Changing a nanobody's interface with a bacterial copper-ion-binding protein

Target, a bacterial copper-ion-binding protein or one domain of it: MTTITVNGMSCQHCVASVQQALEEIPGISHVTVDLDKKLVSYDGDVEIEVVAKALSNIGFEAVVE

Starting binder, a 123-residue nanobody: QVQLQESGGGLVQAGDSLRLSCAASGRTFSIYSMGWFRQAPGKEREFVAASASVKLYRDSVKGRFTISRNNAKNTVYLQMNSLKPEDTAVYYCVARLTLNLRFRNYLSADTYWGQGTQVTVSS

Computed backbone of the complex, before any changes:
Amino acid sequence: MTTITVNGMSCQHCVASVQQALEEIPGISHVTVDLDKKLVSYDGDVEIEVVAKALSNIGFEAVVE
Amino acid sequence: QVQLQESGGGLVQAGDSLRLSCAASGRTFSIYSMGWFRQAPGKEREFVAASASVKLYRDSVKGRFTISRNNAKNTVYLQMNSLKPEDTAVYYCVARLTLNLRFRNYLSADTYWGQGTQVTVSS
Repeated sequence: MTTITVNGMSCQHCVASVQQALEEIPGISHVTVDLDKKLVSYDGDVEIEVVAKALSNIGFEAVVE
Repeated sequence: QVQLQESGGGLVQAGDSLRLSCAASGRTFSIYSMGWFRQAPGKEREFVAASASVKLYRDSVKGRFTISRNNAKNTVYLQMNSLKPEDTAVYYCVARLTLNLRFRNYLSADTYWGQGTQVTVSS
């Protein structure tokens, strides 16, 4: 399980968008979003940089440092 | 029941190019995304590229590899240019289905993997 901080999530539509963007990536599963804590968790052997790019493409910034 | 058939692997020298292909066949209702993972001996399988709503690449292959997809043929391609010895691996085609979206199915069982094709890059 990988957990990352994602900035820019402010509403329930943001949660759905994030879930869809990560679920479309082959090899990712069990995506959960905690809107209050700004956390996104997932399973899969996909590097954080790839996930961050997918999120950036829909307007959200992942903390990769 | 999705069958993924990779082709196009082989032995090449550093700096050469290869094009991998993967065709999905069988009874499929919808293939949402297709992509490639690779695994070198003694290493974990790693993401290479995917063609979904956008194209995604691992950083180490950006600018050298290009993914493309023919939806009518359910086929994905990986054009690999400027190959390096560290690109040596078995390359696996992967497909993600959307068959169960109305039931909120996010299970990894919706992901199908091919048998792999060997790519060897000699120095």

Residues are numbered sequentially along each chain, not by an antibody scheme. All structures and outcomes here are computed predictions about the interface, not measurements.

The site on the target is largely acidic and has two parts. One runs from helical E23 and E24 into a loop of I25, P26 and G27. The other runs from loop residues D45, V46 and E47 into a helix bearing E49, V50, K53, A54 and N57. The nanobody meets it with all three CDR loops and some framework. Each mutant is made from the best design so far, called the parent, and all changes are in the binder.

The first mutant combines R96P and S108A, and it is predicted to bind far less favorably than the parent. In CDR3, R96 forms a salt bridge with target E23, hydrogen-bonds to its backbone and lies against target E24, while S108 has no lasting contact. The mutant cannot be placed on the target with confidence. Proline has neither arginine's charge nor its hydrogen-bond donors, making R96P the likelier cause, though the pair is not separated.

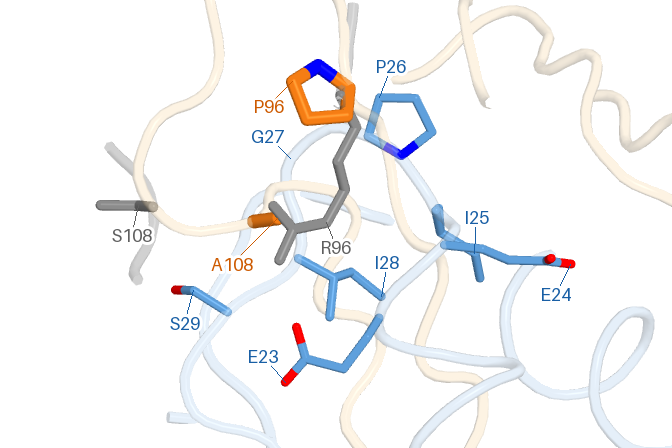
R96P and S108A on the parent's pose near target E23 to S29, with old side chains gray, new ones orange and target residues blue. Dashes in these pictures mark polar contacts in a single prediction; the description keeps to bonds found in a majority of the models.

With T98I and T111D, both in CDR3, predicted affinity seems much lower. T98 has no regular partner, T111 only grazes target G27, and the mutant's pose is uncertain. An aspartate could be unwelcome near an acidic surface, but these sparse contacts explain little.

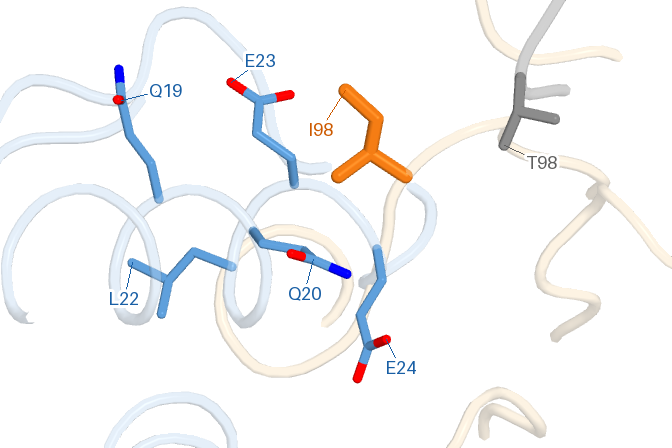
T98I on the parent's pose, with target Q19, Q20, E23 and E24.

For S108E alone, modelled binding goes down. This CDR3 serine makes no consistent contact, yet with glutamate no reliable pose emerges. The added charge may act at a distance or disturb the loop; the contacts do not say.

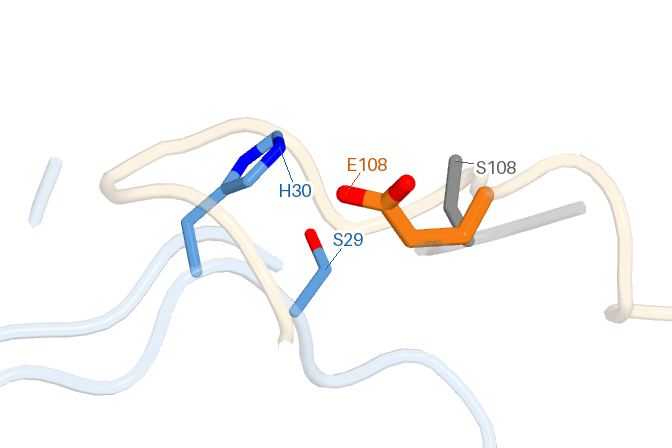
S108E on the parent's pose, with target S29 and H30.

V54I with T98I improves predicted affinity. In CDR2, V54 rests against target N57, and the longer isoleucine also reaches target K53, whose hydrocarbon stem suits a nonpolar neighbor. Position 98 stays clear of the target. The extra packing is a plausible reason for the gain, although neither change is tested alone. Isoleucine at 98 is tolerated here, which shifts suspicion for the earlier loss toward T111D. Both changes enter the parent.

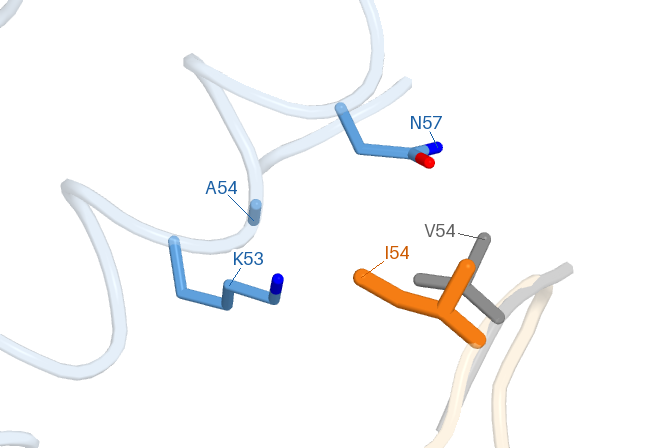
V54I beside target K53, A54 and N57.

In simulations, the I54R and R58I mutant is predicted to bind much less favorably. In the parent's CDR2, I54 packs against target K53 and N57, and R58 forms a salt bridge with target E47. The mutant has no dependable pose. It would put a positive charge beside the target's lysine and remove the one paired with its glutamate, and either could be costly.

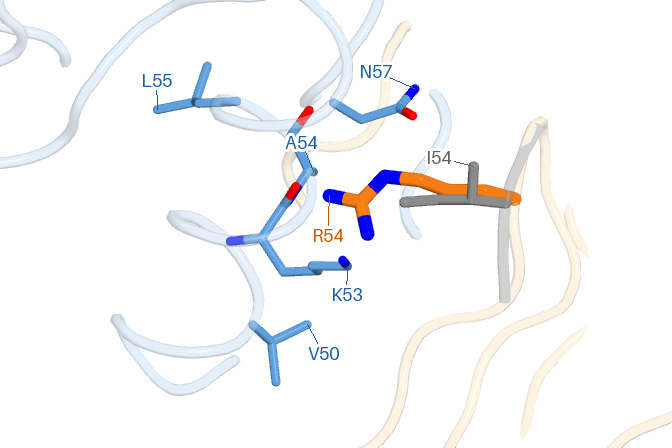
I54R on the parent's pose, with target V50, K53, A54 and N57.

Pairing I54S with V94M appears to lower predicted affinity sharply. I54 covers target K53 and N57, and V94 in CDR3 sits against target P26. How the replacements sit is unresolved. Serine offers little nonpolar surface, while methionine may be too long for the space beside the proline.

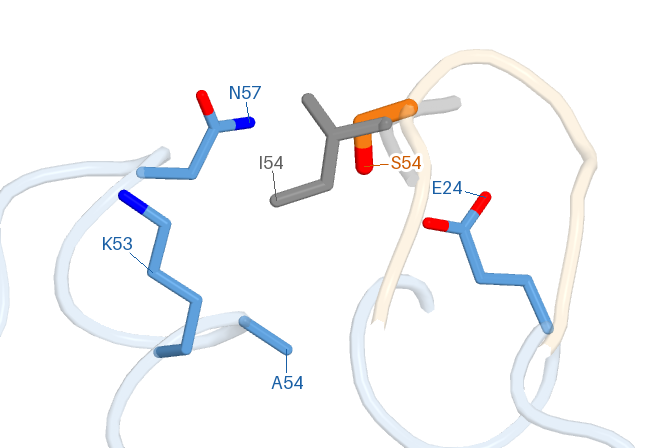
I54S on the parent's pose, with target E24, K53, A54 and N57.

With L56Y and R58Y, computed binding drops steeply. L56 in CDR2 nestles among target I25, V50, K53 and A54, a mostly hydrophobic patch well suited to leucine, and R58 pairs with target E47. No trustworthy pose is found with the tyrosines. One ring may crowd the patch, and the other cannot supply a positive charge.

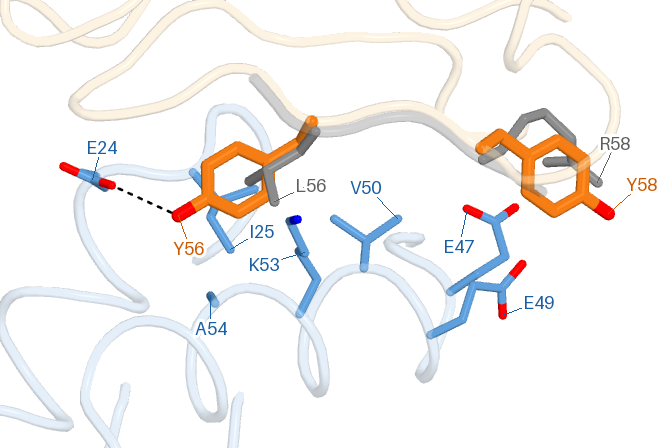
L56Y and R58Y with target I25, E47, V50, K53 and A54.

S33W with R96Y leaves predicted affinity greatly diminished. S33 in CDR1 hydrogen-bonds to the backbone of target E24 and touches target P26. In this parent, R96 bonds to the backbone of target E23 and I28. The mutant's placement is unclear. Hydrogen bonds to backbone need a close, well-aimed approach, which large aromatic rings could obstruct.

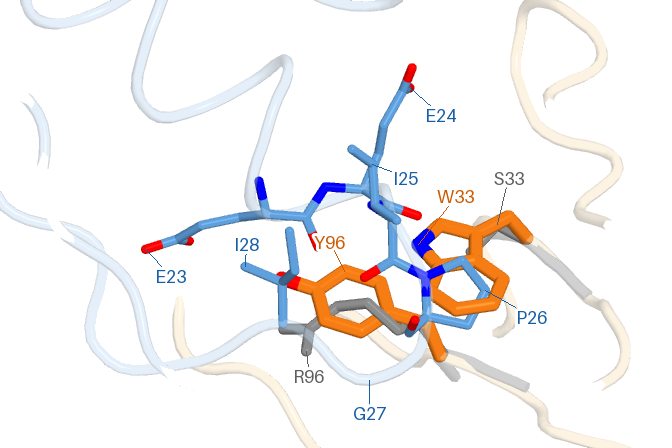
S33W and R96Y on the parent's pose, with target E23 to I28.

The Y32Q and F103H mutant is predicted to bind more favorably than the parent. Glutamine at 32 in CDR1 lies against target E24, as tyrosine did, and neither residue at 103 in CDR3 engages the target steadily. A flexible polar side chain is a reasonable neighbor for glutamate, but the contacts neither explain the gain nor show which change produces it. Both are carried forward.

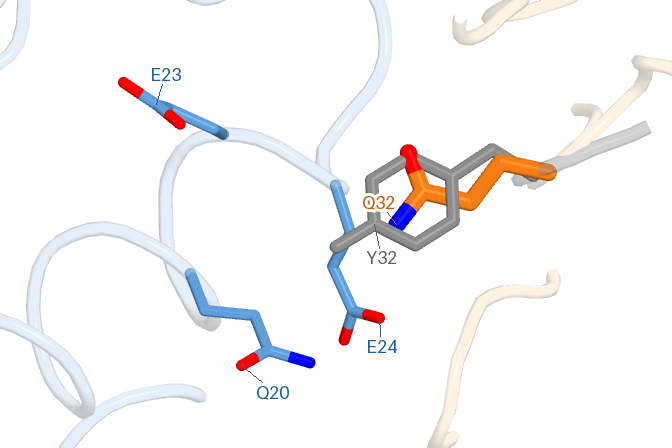
Y32Q beside target Q20, E23 and E24.

With S53T, predicted affinity seems about the same. S53 in CDR2 hydrogen-bonds to target E24 through both its backbone and its side chain, and threonine does likewise. The hydroxyl appears to be what counts, with the extra methyl adding little. The parent keeps serine.

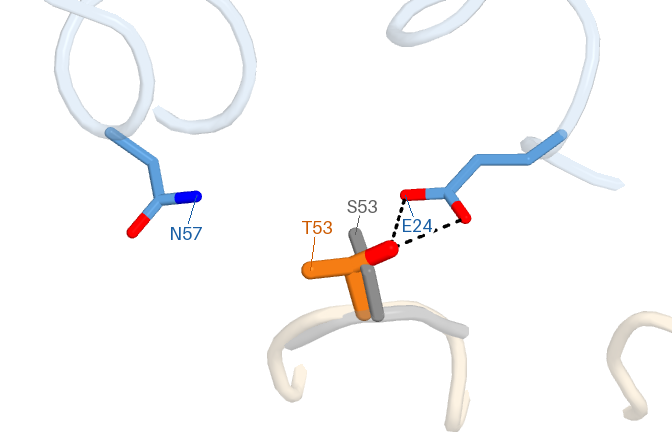
S53T beside target E24 and N57.

For S53E with V94M, modelled binding falls a long way. The parent's S53 hydroxyl bonds to target E24 and its V94 meets target P26, whereas the mutant has no convincing pose. Glutamate would replace a hydrogen-bond donor with a charge that repels E24. V94M has now appeared in two large losses, however, so it may contribute too.

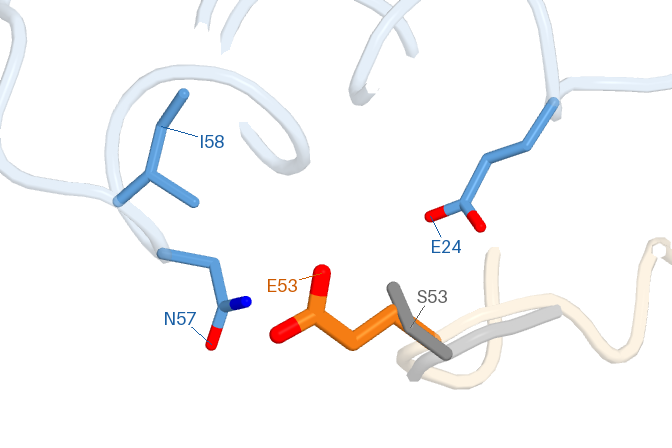
S53E with target E24, N57 and I58.

K55D on its own improves predicted affinity. Neither lysine nor aspartate at this CDR2 position holds a contact with the target, so the contacts offer no explanation. The effect may be indirect, perhaps through the shape of the loop that carries binder I54 and L56. D55 joins the parent.

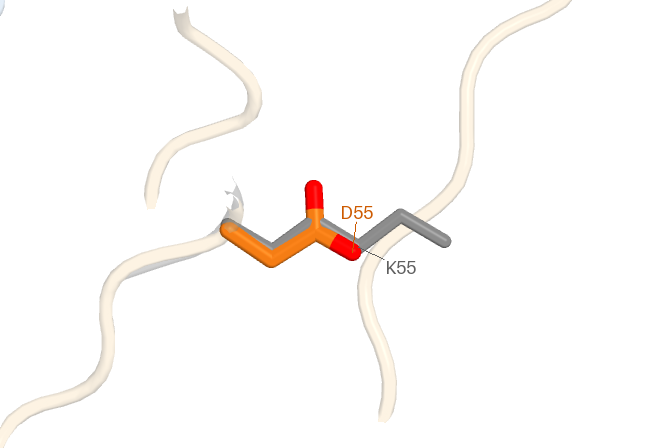
K55D, with no target residue close enough to be drawn.

The L56Y and R58Y mutant, now made from this newer parent, is again predicted to bind far less favorably. This time the contacts can be read. Y56 keeps leucine's neighbors, target I25, V50, K53 and A54, and adds a hydrogen bond to target E24. Y58 still touches target E47, but the salt bridge is gone, as is a backbone hydrogen bond between framework F47 and target D45. The new bond apparently cannot make up for these losses or for any strain from the larger rings.

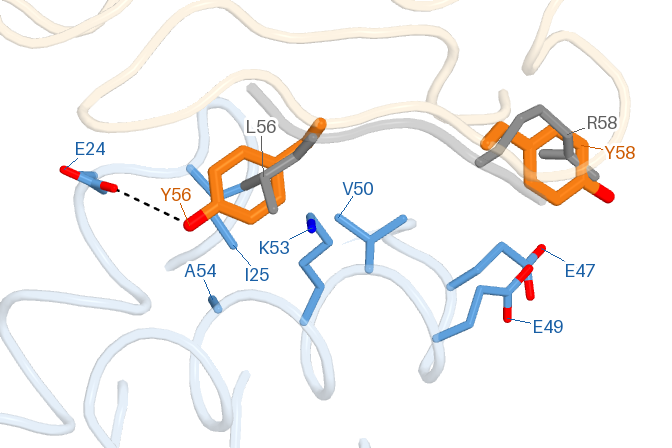
L56Y and R58Y with target E24, I25, E47, V50, K53 and A54.

With A52H and L56V, predicted affinity looks much lower. A52 in CDR2 sits close against target E24, and L56 occupies the patch around target I25 and V50. The mutant settles into no clear pose. Histidine may need more room than alanine leaves, and valine may be too short to fill the patch.

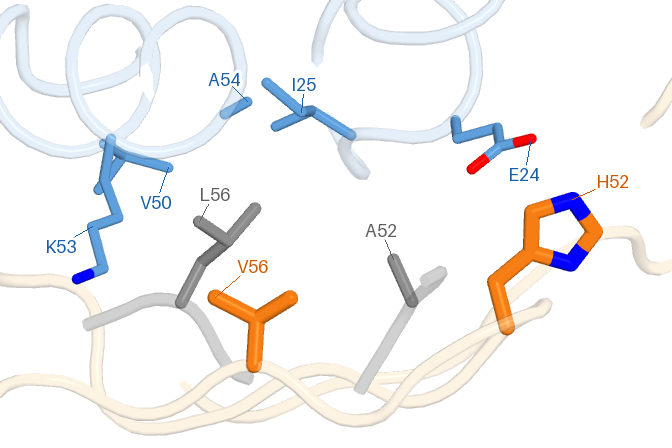
A52H and L56V with target E24, I25, V50, K53 and A54.

For D59K, computed binding goes down. D59 in CDR2 lies against target E49 despite their like charges, so lysine might seem a better match. Yet K59 forms no salt bridge. It leaves E49 and bonds through its backbone to target E47. Binder R96 and T111 gain hydrogen bonds to the backbone of target I28 and G27, while framework F37 and F47 lose their contacts with target D45. The binder seems to shift as a whole, at a cost that outweighs the repulsion relieved.

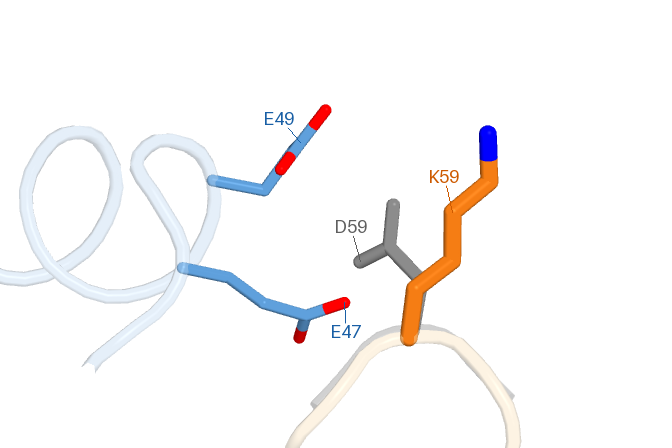
D59K beside target E47 and E49.

G35A with S53E greatly diminishes predicted affinity. In CDR1, alanine at 35 packs against target P26, which glycine only brushed, but binder A50 loses its own contact with that proline. Binder F37 gains target V46, and binder D59 leaves target E49. E53 keeps the backbone hydrogen bond to target E24 but loses the side-chain one and brings like charges together. That repulsion fits both mutants containing S53E, though neither isolates it.

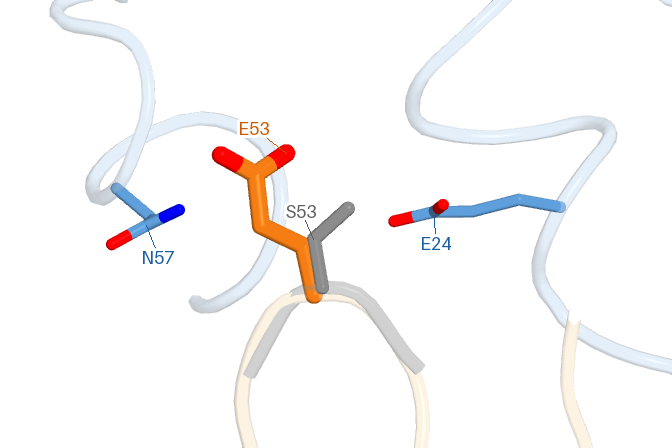
S53E beside target E24 and N57.

In simulations, the I54A and D59S mutant is predicted to bind far less favorably. Alanine loses target K53 and scarcely reaches target N57. Serine at 59 behaves much as lysine did, trading target E49 for a backbone hydrogen bond to target E47, while binder F37 and F47 again let go of target D45. This recurring shift suggests that D59 helps set the pose, and the lost packing at 54 may deepen the decline.

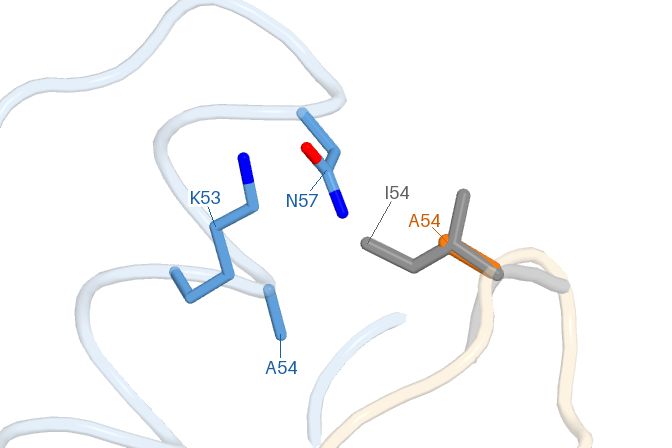
I54A beside target K53, A54 and N57.

The best design overall carries Y32Q, V54I, K55D, T98I and F103H. It is predicted to bind far more favorably than the starting nanobody, and its modelled interface is confident.

Final sequence: QVQLQESGGGLVQAGDSLRLSCAASGRTFSIQSMGWFRQAPGKEREFVAASASIDLYRDSVKGRFTISRNNAKNTVYLQMNSLKPEDTAVYYCVARLILNLRHRNYLSADTYWGQGTQVTVSS

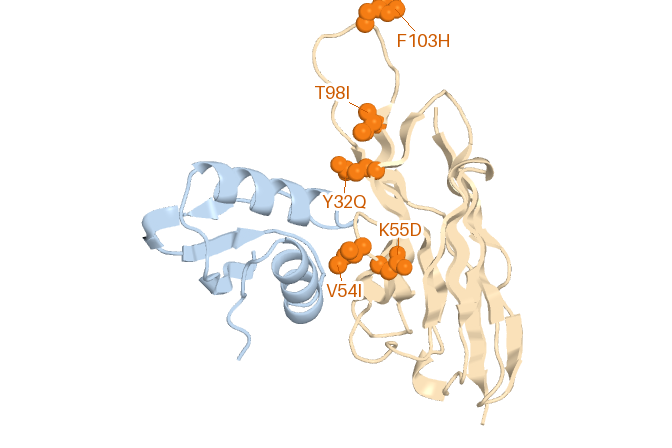
The final complex, with the target pale blue, the binder pale orange and side chains that differ from the start as orange spheres.

The predictions favor a binder that meets this target's glutamates with hydrogen-bond donors and its nonpolar patches with closely fitted side chains. Around target E24, that means serine or threonine at binder 53, small residues at 33 and 52, and glutamine as an option at 32. Arginine suits 96, where it reaches the backbone of target E23, and 58, where it pairs with target E47. Leucine at 56 fits among target I25, V50, K53 and A54, and isoleucine at 54 spans target K53 and N57. Binder F37, A50 and V94 surround target P26, while binder F47 covers target V46 and V50. Aspartate is preferred at 55 and 59, although simple charge matching suggests neither.

The predictions disfavor glutamate at 108 and lysine at 59. Less certainly, since these changes come in pairs, they argue against acids at 53 and 111, replacing either arginine, shrinking or enlarging L56, a small or positive residue at 54, and extra bulk at 33, 52 or 94.